Reading an antibody interface on a TfoX-like protein

A binder at this site had to satisfy several kinds of chemistry at once. Across a surface of short helices and loops lay hydroxyl groups, backbone amides, aromatic rings and charges of both signs, and burying any polar group without a partner would cost energy. The target was a TfoX-like protein from Rhodospirillales, possibly a single domain of it, and the binder was an antibody Fv. Every structure and binding outcome here came from prediction, and nothing was measured.

Target sequence: MSTPLGSLKNIGPATIRQLQEVGIADADALRSLGAVATYRRLKHAFPDQVTLTMAYALEGALLDCHWNRLPPERREYIRSTLRGA

Starting design: VH: QVQLVQSGAEVKKPGSSVKVSCRASGGTFSIEGFSWVRQAPGQGLEWMGGIFDFLGEVHYAQKFQGRVTITADASTSTAYMELSSLRSEDTAVYYCARITFEFDDDSDELYSVITYWGQGTLVTVSS VL: AIRMTQSPSSVSASVGDRVTITCRASQSVGGALAWYQQKPGKAPKLLIYSASKKQSGVPSRFSGSGSGTDFTLTISSLQPEDFATYYCQQNDIADGTFGPGTKVDIK

Folding the sequences together gives this model.
């Protein structure tokens, strides 16, 4: 059985709807795609609703870590990777 | 430009409830969130709580815990605040406000800031 | 919940004066402090966030400083349009308590 998105930290009802719309239905799918690639799908589909905070939220969800308590190296990884887009 | 448009003024009797809506337009119902702040006549600003629907978080000021319910519907870009068991001292202008997060790399701190305010909704509670 | 105080509660000043408003938190908020301006009959307007960062469009005469428990908003040369009440606020998602406000009037 797949782990529901709603069981993940940082992932509320609005994000679940957006993830499902871009083809990410559960936690295994999110983990397989990764936070940065998922953020890019969300940003492309919902450019006016998705900010850098979503990238942190997704990364934290995968790390079982509150989005505002990410390790500094993970925050820098996200920022540098998204700048290279 | 982001605009927050609130529902119209209401007159309520003591003991009833009021539900105020706040619709975001010209921008986005972002991952950040919405806060509710009220101001009684001649008084200061009073934080009531906030909702971060994308993050699955809702917070209430202790004073209003048990009487206030804050919800959001991202599909309509609308936030709601419902206050129950109204009393005359609940007469106030109720503001919705958009919160953004500021991340300070130097201090490793996260700050929530009210960047946009709705026009306010006057709720009058009279016996 | 955190307690916030402001001093003075009101001030009468002339155009061109330097006005200083202080905000004190009952416990440390680090740099998580915002300042708002509110004119009669209007919604508040963000001036300063993160203690010292000016919001876009805010005149250069406004500045903020401080950290921990003590914070200051300074208007370096008061203008006629600066008549308003100024509020500080903790920038915290779980407790966004406001200070009681400082009213600035023309003398």
């Amino acid at each position: 059985m797949s782990t529901p998105l709603g069981s993940l930290k940082n992932i509320g009802p609005a994000t679940i709807r957006q993830l499902q719309e871009v083809g990410i239905a559960d936690a295994d799918a999110l983990r397989s795609l990764g936070a940065v690639a998922t953020y890019r799908r969300l940003k492309h589909a919902f450019p006016d609703q998705v900010t850098l905070t979503m990238a942190y939220a997704l990364e934290g969800a995968l790390l079982d870590c509150h989005w505002n308590r990410l390790p500094p190296e993970r925050r820098e990884y996200i920022r540098s990777t998204l700048r290279g887009a | 430009q982001v605009q927050l448009v609130q529902s119209g003024a209401e007159v309520k009797k003591p003991g009833s409830s009021v539900k105020v809506s706040c619709r975001a337009s010209g921008g986005t119902f972002s991952i950040e969130g919405f806060s509710w702040v009220r101001q009684a006549p001649g008084q200061g600003l009073e934080w009531m709580g906030g909702i971060f629907d994308f993050l699955g978080e809702v917070h209430y000021a202790q004073k209003f815990q048990g009487r206030v319910t804050i919800t959001a519907d991202a599909s309509t870009s609308t936030a709601y605040m419902e206050l129950s068991s109204l009393r005359s001292e609940d007469t106030a202008v109720y503001y919705c406000a958009r919160i953004t997060f500021e991340f300070d790399d130097d201090s490793d701190e996260l700050y929530s800031v009210i960047t946009y305010w709705g026009q306010g909704t006057l709720v009058t509670v009279s016996s | 919940a955190i307690r916030m105080t402001q001093s003075p509660s009101s001030v009468s000043a002339s155009v061109g004066d330097r006005v200083t408003i202080t905000c004190r938190a009952s416990q440390s908020v680090g740099g998580a402090l915002a300042w708002y301006q509110q004119k009669p009959g209007k919604a508040p307007k963000l001036l300063i966030y993160s203690a010292s960062k000016k919001q876009s469009g805010v005149p250069s005469r406004f500045s903020g400083s401080g950290s921990g428990t003590d914070f200051t908003l300074t208007i370096s040369s008061l203008q006629p349009e600066d008549f308003a009440t100024y509020y500080c606020q903790q920038n915290d998602i779980a407790d966004g308590t406001f200070g009681p406000g400082t009213k600035v009037d023309i003398k």

HC and LC denote the binder's heavy and light chains, each numbered sequentially rather than by an antibody convention, and residues without either prefix belong to the target. Each variant was made from, and compared with, the incumbent, the best design up to that point.

The starting interface ran through the heavy-chain loops. In CDR-H1, HC Glu32 hydrogen-bonded to Thr51. In CDR-H2, HC Phe54 lay against a helix tip, HC Leu55 touched Trp67, and HC Glu57 hydrogen-bonded to His66. In CDR-H3, HC Phe101 and HC Leu110 also met Trp67, while HC Phe103, HC Asp105 and HC Asp108 faced Arg75 or Arg79.

HC Asp105Pro, in CDR-H3, ranked lower than the starting design. The aspartate had formed a salt bridge with Arg79, and without it the complex could not be placed reliably. Proline removes the charge and also restricts the backbone, so either change could have been responsible.

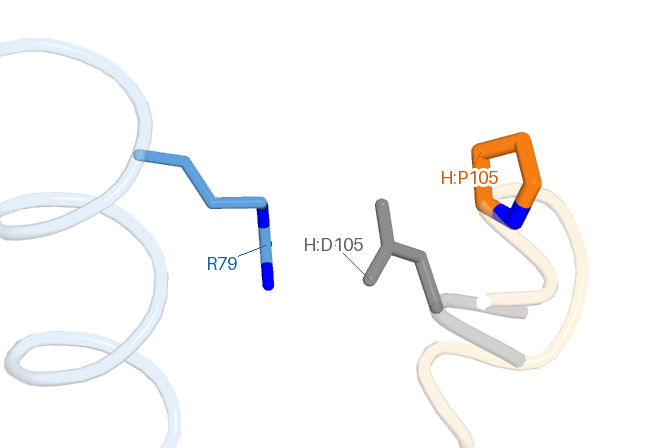
HC Asp105Pro is overlaid on the earlier pose near Arg79, with the old side chain gray, the new one orange and target residues blue. The close-ups each come from a single predicted structure, whose polar contacts are dashed; some don't hold up in repeat predictions, and the text doesn't count them.

With HC Glu32Thr, predicted binding was weaker. The glutamate had reached from CDR-H1 to hydrogen-bond with Thr51, whereas the variant had no dependable binding geometry. Threonine can hydrogen-bond too, but its short, branched side chain may have fitted this spot poorly.

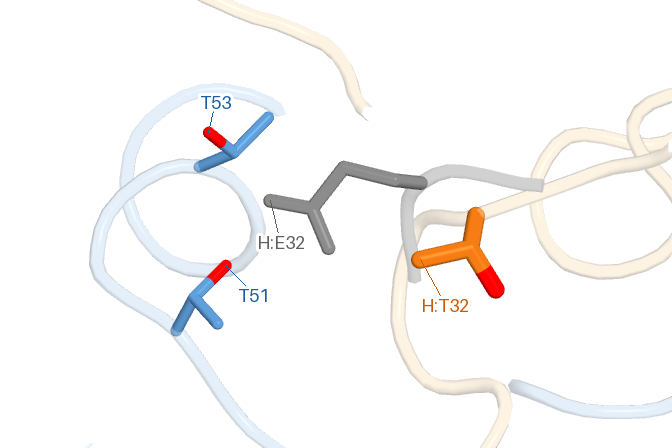
HC Glu32Thr is shown with target Thr51 and Thr53.

HC Phe101Trp underperformed in silico. The CDR-H3 phenylalanine had rested against Thr53 and Trp67, and the tryptophan version gave only an uncertain complex. The larger indole ring plausibly needed more room than was available.

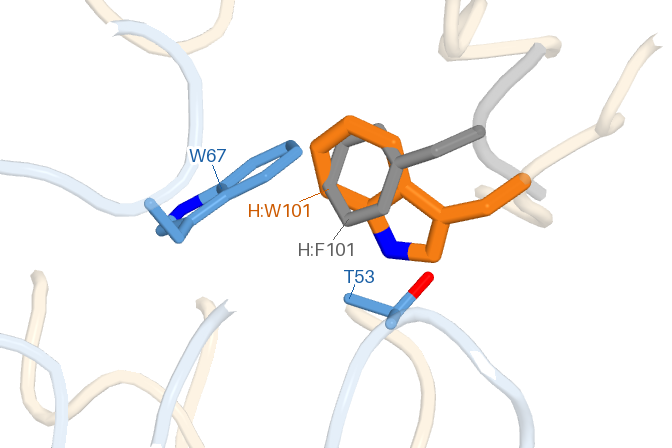
HC Phe101Trp is shown with target Thr53 and Trp67.

HC Ser30Thr left the ranking essentially unchanged. The CDR-H1 serine had grazed Gln49, while the threonine made a backbone-to-backbone hydrogen bond with Asp48, and HC Asp105 gained a salt bridge to Arg83. These new contacts brought no evident benefit, and the serine stayed.

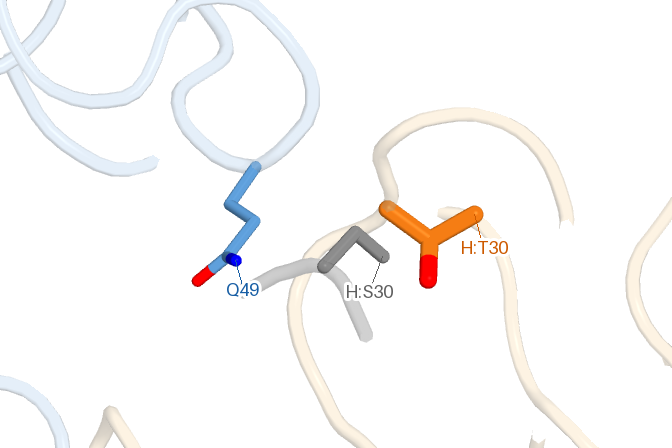
HC Ser30Thr is shown beside target Gln49.

For HC Phe101Val, predicted affinity was about the same as the incumbent's. Valine lost the packing against Trp67 and only brushed Thr53. Taken with the tryptophan result, this suggested that the position tolerated shrinking better than growing, and that the ring contributed less than its contacts implied. The phenylalanine was retained.

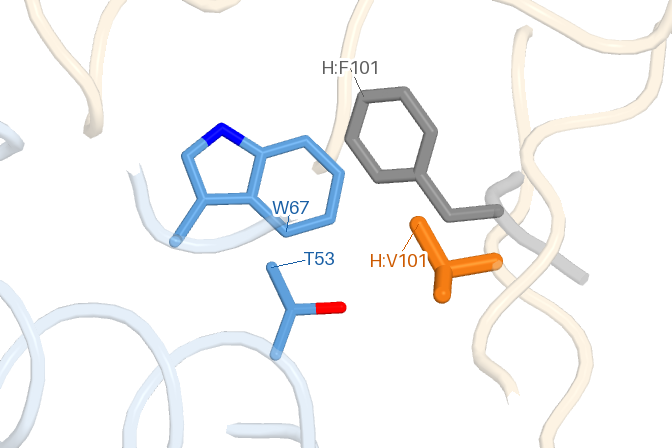
HC Phe101Val is shown with target Thr53 and Trp67.

The predicted effect of HC Phe54Trp was negative. This CDR-H2 residue had packed against Ala14 and Gln18 while its backbone hydrogen-bonded to the Gly12 backbone and to Thr15. With tryptophan, no trustworthy arrangement emerged. Backbone hydrogen bonds demand a close, well-aligned approach, which a bulkier ring may have obstructed.

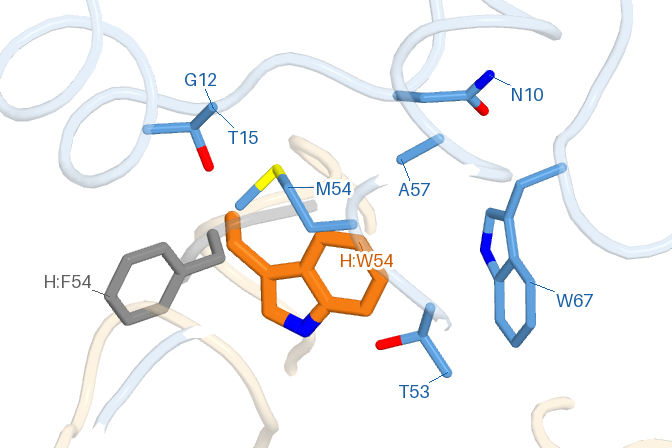
HC Phe54Trp is shown among target residues including Asn10, Gly12, Thr15 and Met54.

HC Glu32Leu/Leu55Phe/Leu110Val ranked about level with the incumbent and was not adopted. HC Leu32 gave up the hydrogen bond to Thr51, retaining only a glancing touch there and at Gln49. HC Phe55 extended the old Trp67 contact to Thr53 and Ala57, and HC Val110 still met Trp67. Elsewhere, HC Phe54 reached Met54 and LC Ile93 reached Trp67. Added packing may have offset the lost hydrogen bond, although the effects could not be separated. Glutamate at HC position 32 was evidently dispensable in this combination.

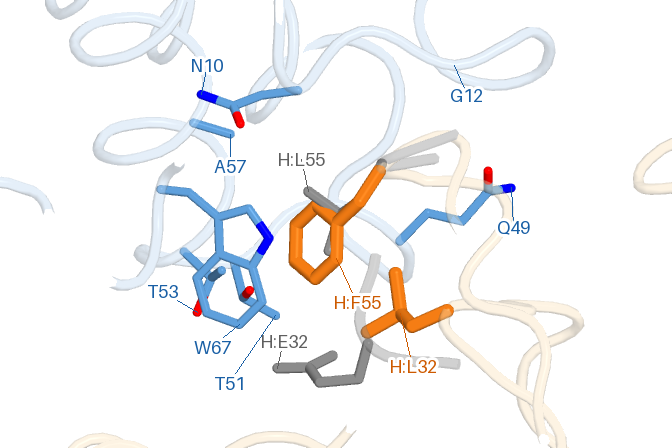
HC Leu55Phe and HC Glu32Leu are shown with target residues including Gln49, Thr51, Thr53, Ala57 and Trp67.

Predicted affinity was lower for HC Asp105Gln. The salt bridge to Arg79 was no longer possible, and the position of the Fv became uncertain. Glutamine is polar and lacks proline's backbone restriction, so the two results together pointed to the missing negative charge as the likely shared cause.

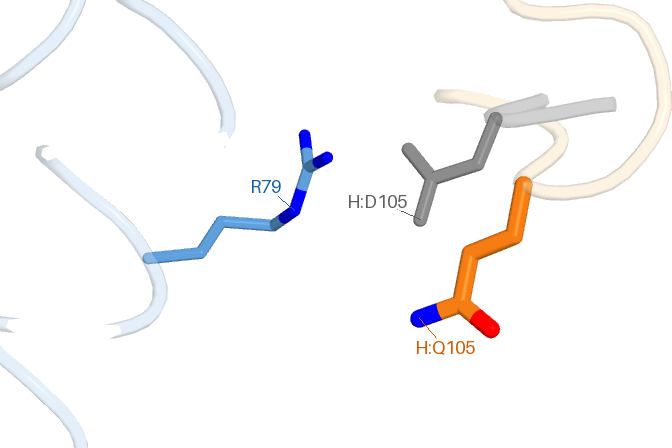
HC Asp105Gln is overlaid on the earlier pose near target Arg79.

HC Phe29Ala/Phe103Tyr/Leu110Gln ranked lower. Beforehand, HC Phe29 had skimmed Gln49, HC Phe103 had lain against Arg75, and HC Leu110 had packed against Trp67. The variant yielded no reliable complex to inspect. Removing a ring from CDR-H1 might have unsettled that loop, and a polar amide might have suited Trp67 poorly, but no single substitution could be blamed.

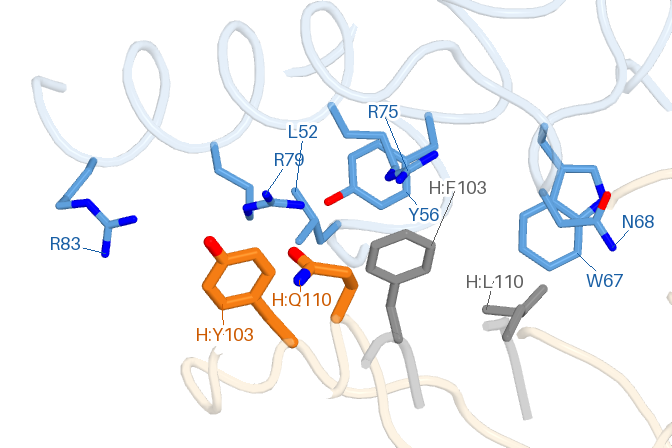
HC Leu110Gln and HC Phe103Tyr are overlaid on the earlier pose with target residues including Tyr56, Trp67, Arg75 and Arg79.

HC Ile31Asn/Leu55Phe/Glu109Arg outperformed the starting design in silico and became the incumbent. In CDR-H1, HC Ile31 had hardly reached Gln49. The asparagine made a backbone-to-backbone hydrogen bond with that residue, hydrogen-bonded to both the backbone and side chain of Thr51, and packed against Met54. An amide can donate and accept hydrogen bonds, which suits a loop with exposed polar groups.

In the same variant, HC Phe55 spread over Thr53, Met54, Ala57 and Trp67, where leucine had met only Trp67. HC Arg109 just grazed Asn68, its glutamate predecessor having had no steady contact. HC Leu110 gained a backbone hydrogen bond to Asn68, and LC Ile93 packed against Trp67. The asparagine was an attractive explanation, since HC Leu55Phe had also appeared in a neutral combination, but no substitution was isolated and all three were carried forward.

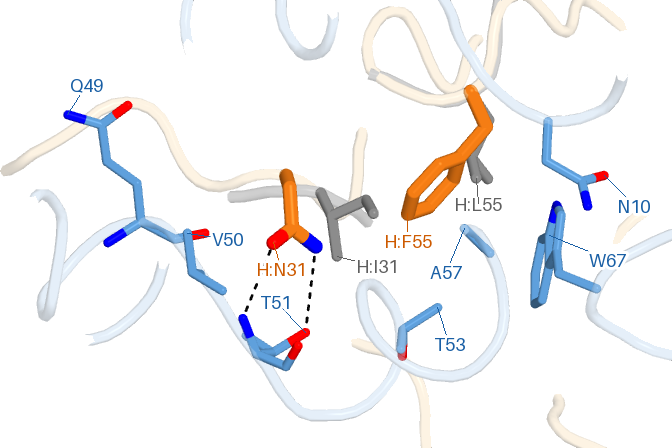
HC Leu55Phe and HC Ile31Asn are shown with target residues including Gln49, Thr51, Thr53, Ala57 and Trp67.

HC Phe52Ile made predicted binding stronger, and it too was kept. The CDR-H2 phenylalanine had made no consistent target contact, whereas the smaller isoleucine packed against Trp67. Nearby, HC Phe55 gained contact with Asn10 and HC Ser30 settled against Gln49. A compact, branched side chain probably let the loops sit more closely on the target.

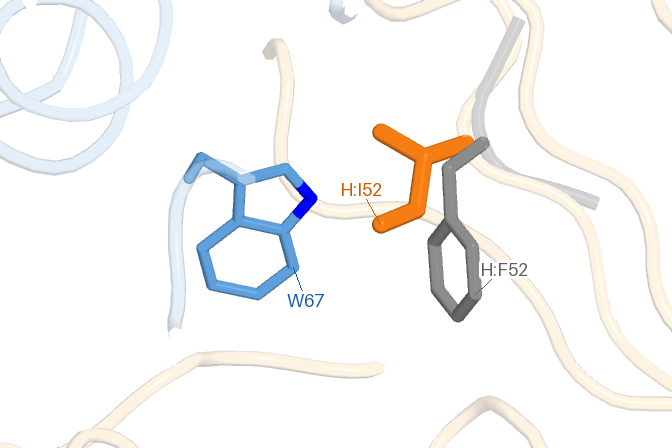
HC Phe52Ile is shown beside target Trp67.

The predicted effect of HC Leu110Val, this time on its own, was neutral. Leucine had packed against Tyr56 and Trp67, with a backbone hydrogen bond to Asn68, while valine simply packed against Trp67 and Asn68. HC Phe103 traded Arg79 for Thr53 and Trp67, a backbone hydrogen bond to Arg75 passed from HC Asp108 to HC Asp104, and HC Ser30 lost its packing on Gln49. Either aliphatic residue seemed adequate beside the tryptophan, and leucine remained.

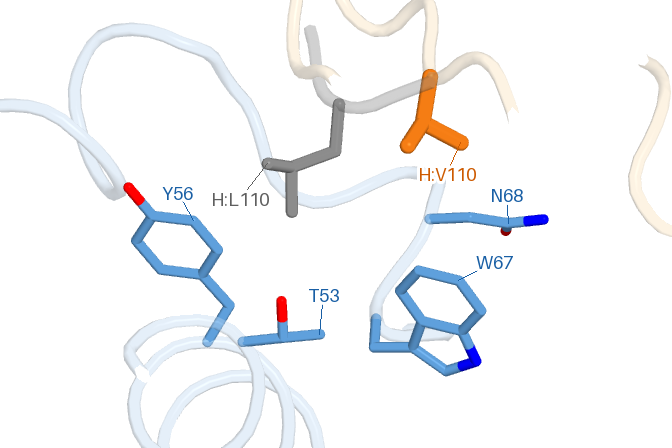
HC Leu110Val is shown with target Thr53, Tyr56, Trp67 and Asn68.

With HC Phe103Asp, predicted affinity was much higher, and the variant took over as incumbent. The phenylalanine had lain against Arg75 and Arg79. Aspartate formed salt bridges with both, and it hydrogen-bonded to and packed against Tyr56. A ring can stack against arginine, but a carboxylate also balances its charge, which probably explained the large gain. HC Ser107 added a backbone hydrogen bond to Arg75, and HC Leu110 packed against that arginine. The improvement came despite HC Asp108 losing its salt bridge to Arg75 and HC Asp105 moving near the similarly charged Glu76.

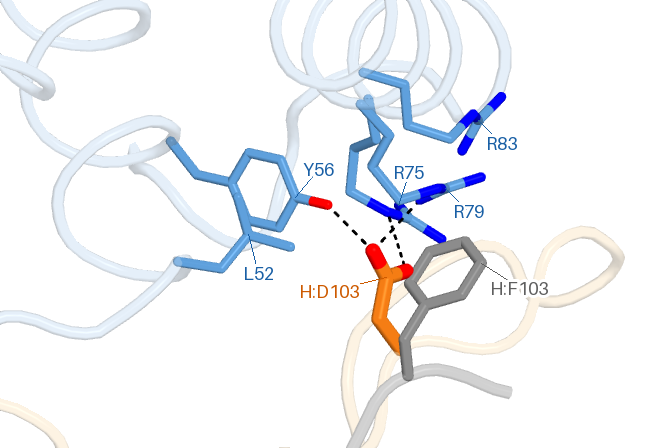
HC Phe103Asp is shown with target Leu52, Tyr56, Arg75, Arg79 and Arg83.

HC Phe29Leu made no clear difference to predicted binding and was set aside. Both side chains made only marginal contact with Gln49, although HC Thr28 now packed against it. This CDR-H1 position apparently did little at the interface.

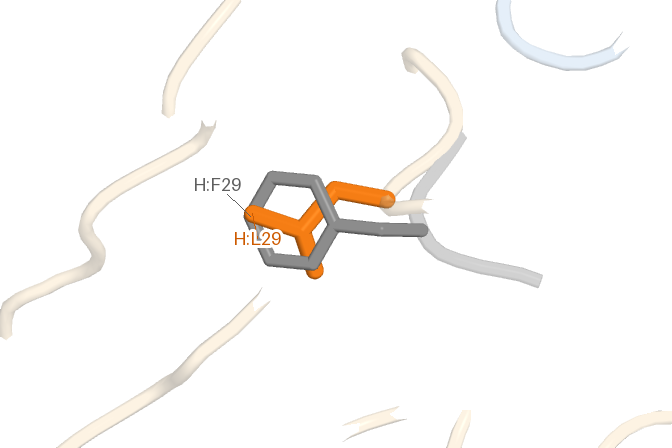
HC Phe29Leu is shown with no target residue near enough to draw.

HC Asp106Glu ranked alongside the incumbent, which was retained. Neither residue at this CDR-H3 position held a steady target contact, so lengthening the side chain while keeping its charge gave it no new partner.

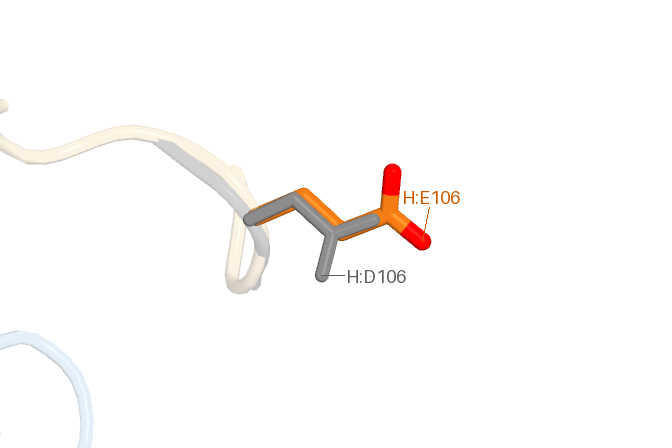
HC Asp106Glu is shown with no target residue near enough to draw.

The best design overall carried HC Ile31Asn/Phe52Ile/Leu55Phe/Phe103Asp/Glu109Arg and an unchanged LC. It ranked far higher than the starting design, and its interface was predicted with confidence.

Final design: VH: QVQLVQSGAEVKKPGSSVKVSCRASGGTFSNEGFSWVRQAPGQGLEWMGGIIDFFGEVHYAQKFQGRVTITADASTSTAYMELSSLRSEDTAVYYCARITFEDDDDSDRLYSVITYWGQGTLVTVSS VL: AIRMTQSPSSVSASVGDRVTITCRASQSVGGALAWYQQKPGKAPKLLIYSASKKQSGVPSRFSGSGSGTDFTLTISSLQPEDFATYYCQQNDIADGTFGPGTKVDIK

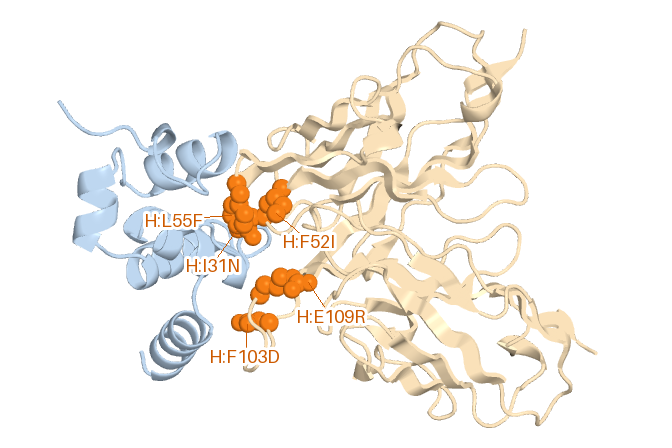
The whole final complex is shown with the target pale blue, the binder pale orange and the side chains that differ from the start as orange spheres.

The predictions favored matching each part of this target with its own chemistry. Arg75 and Arg79 called for carboxylates, above all at HC Asp103, which also engaged Tyr56, and at HC Asp105. Around Trp67 they favored nonpolar packing, with compact HC Ile52, leucine or valine at HC position 110, and phenylalanine or valine at HC position 101. HC Phe55 covered the adjoining surface and HC Asn31 paired with the Gln49 to Thr51 loop, although their benefit was seen only in combination. HC Phe54 held the helix tip around Gly12, while HC Glu32 and HC Glu57 supplied hydrogen bonds to Thr51 and His66. The predictions argued against tryptophan at HC positions 54 and 101, threonine at HC position 32, and loss of the charge at HC position 105, and they offered little reward for conservative substitutions at the margins.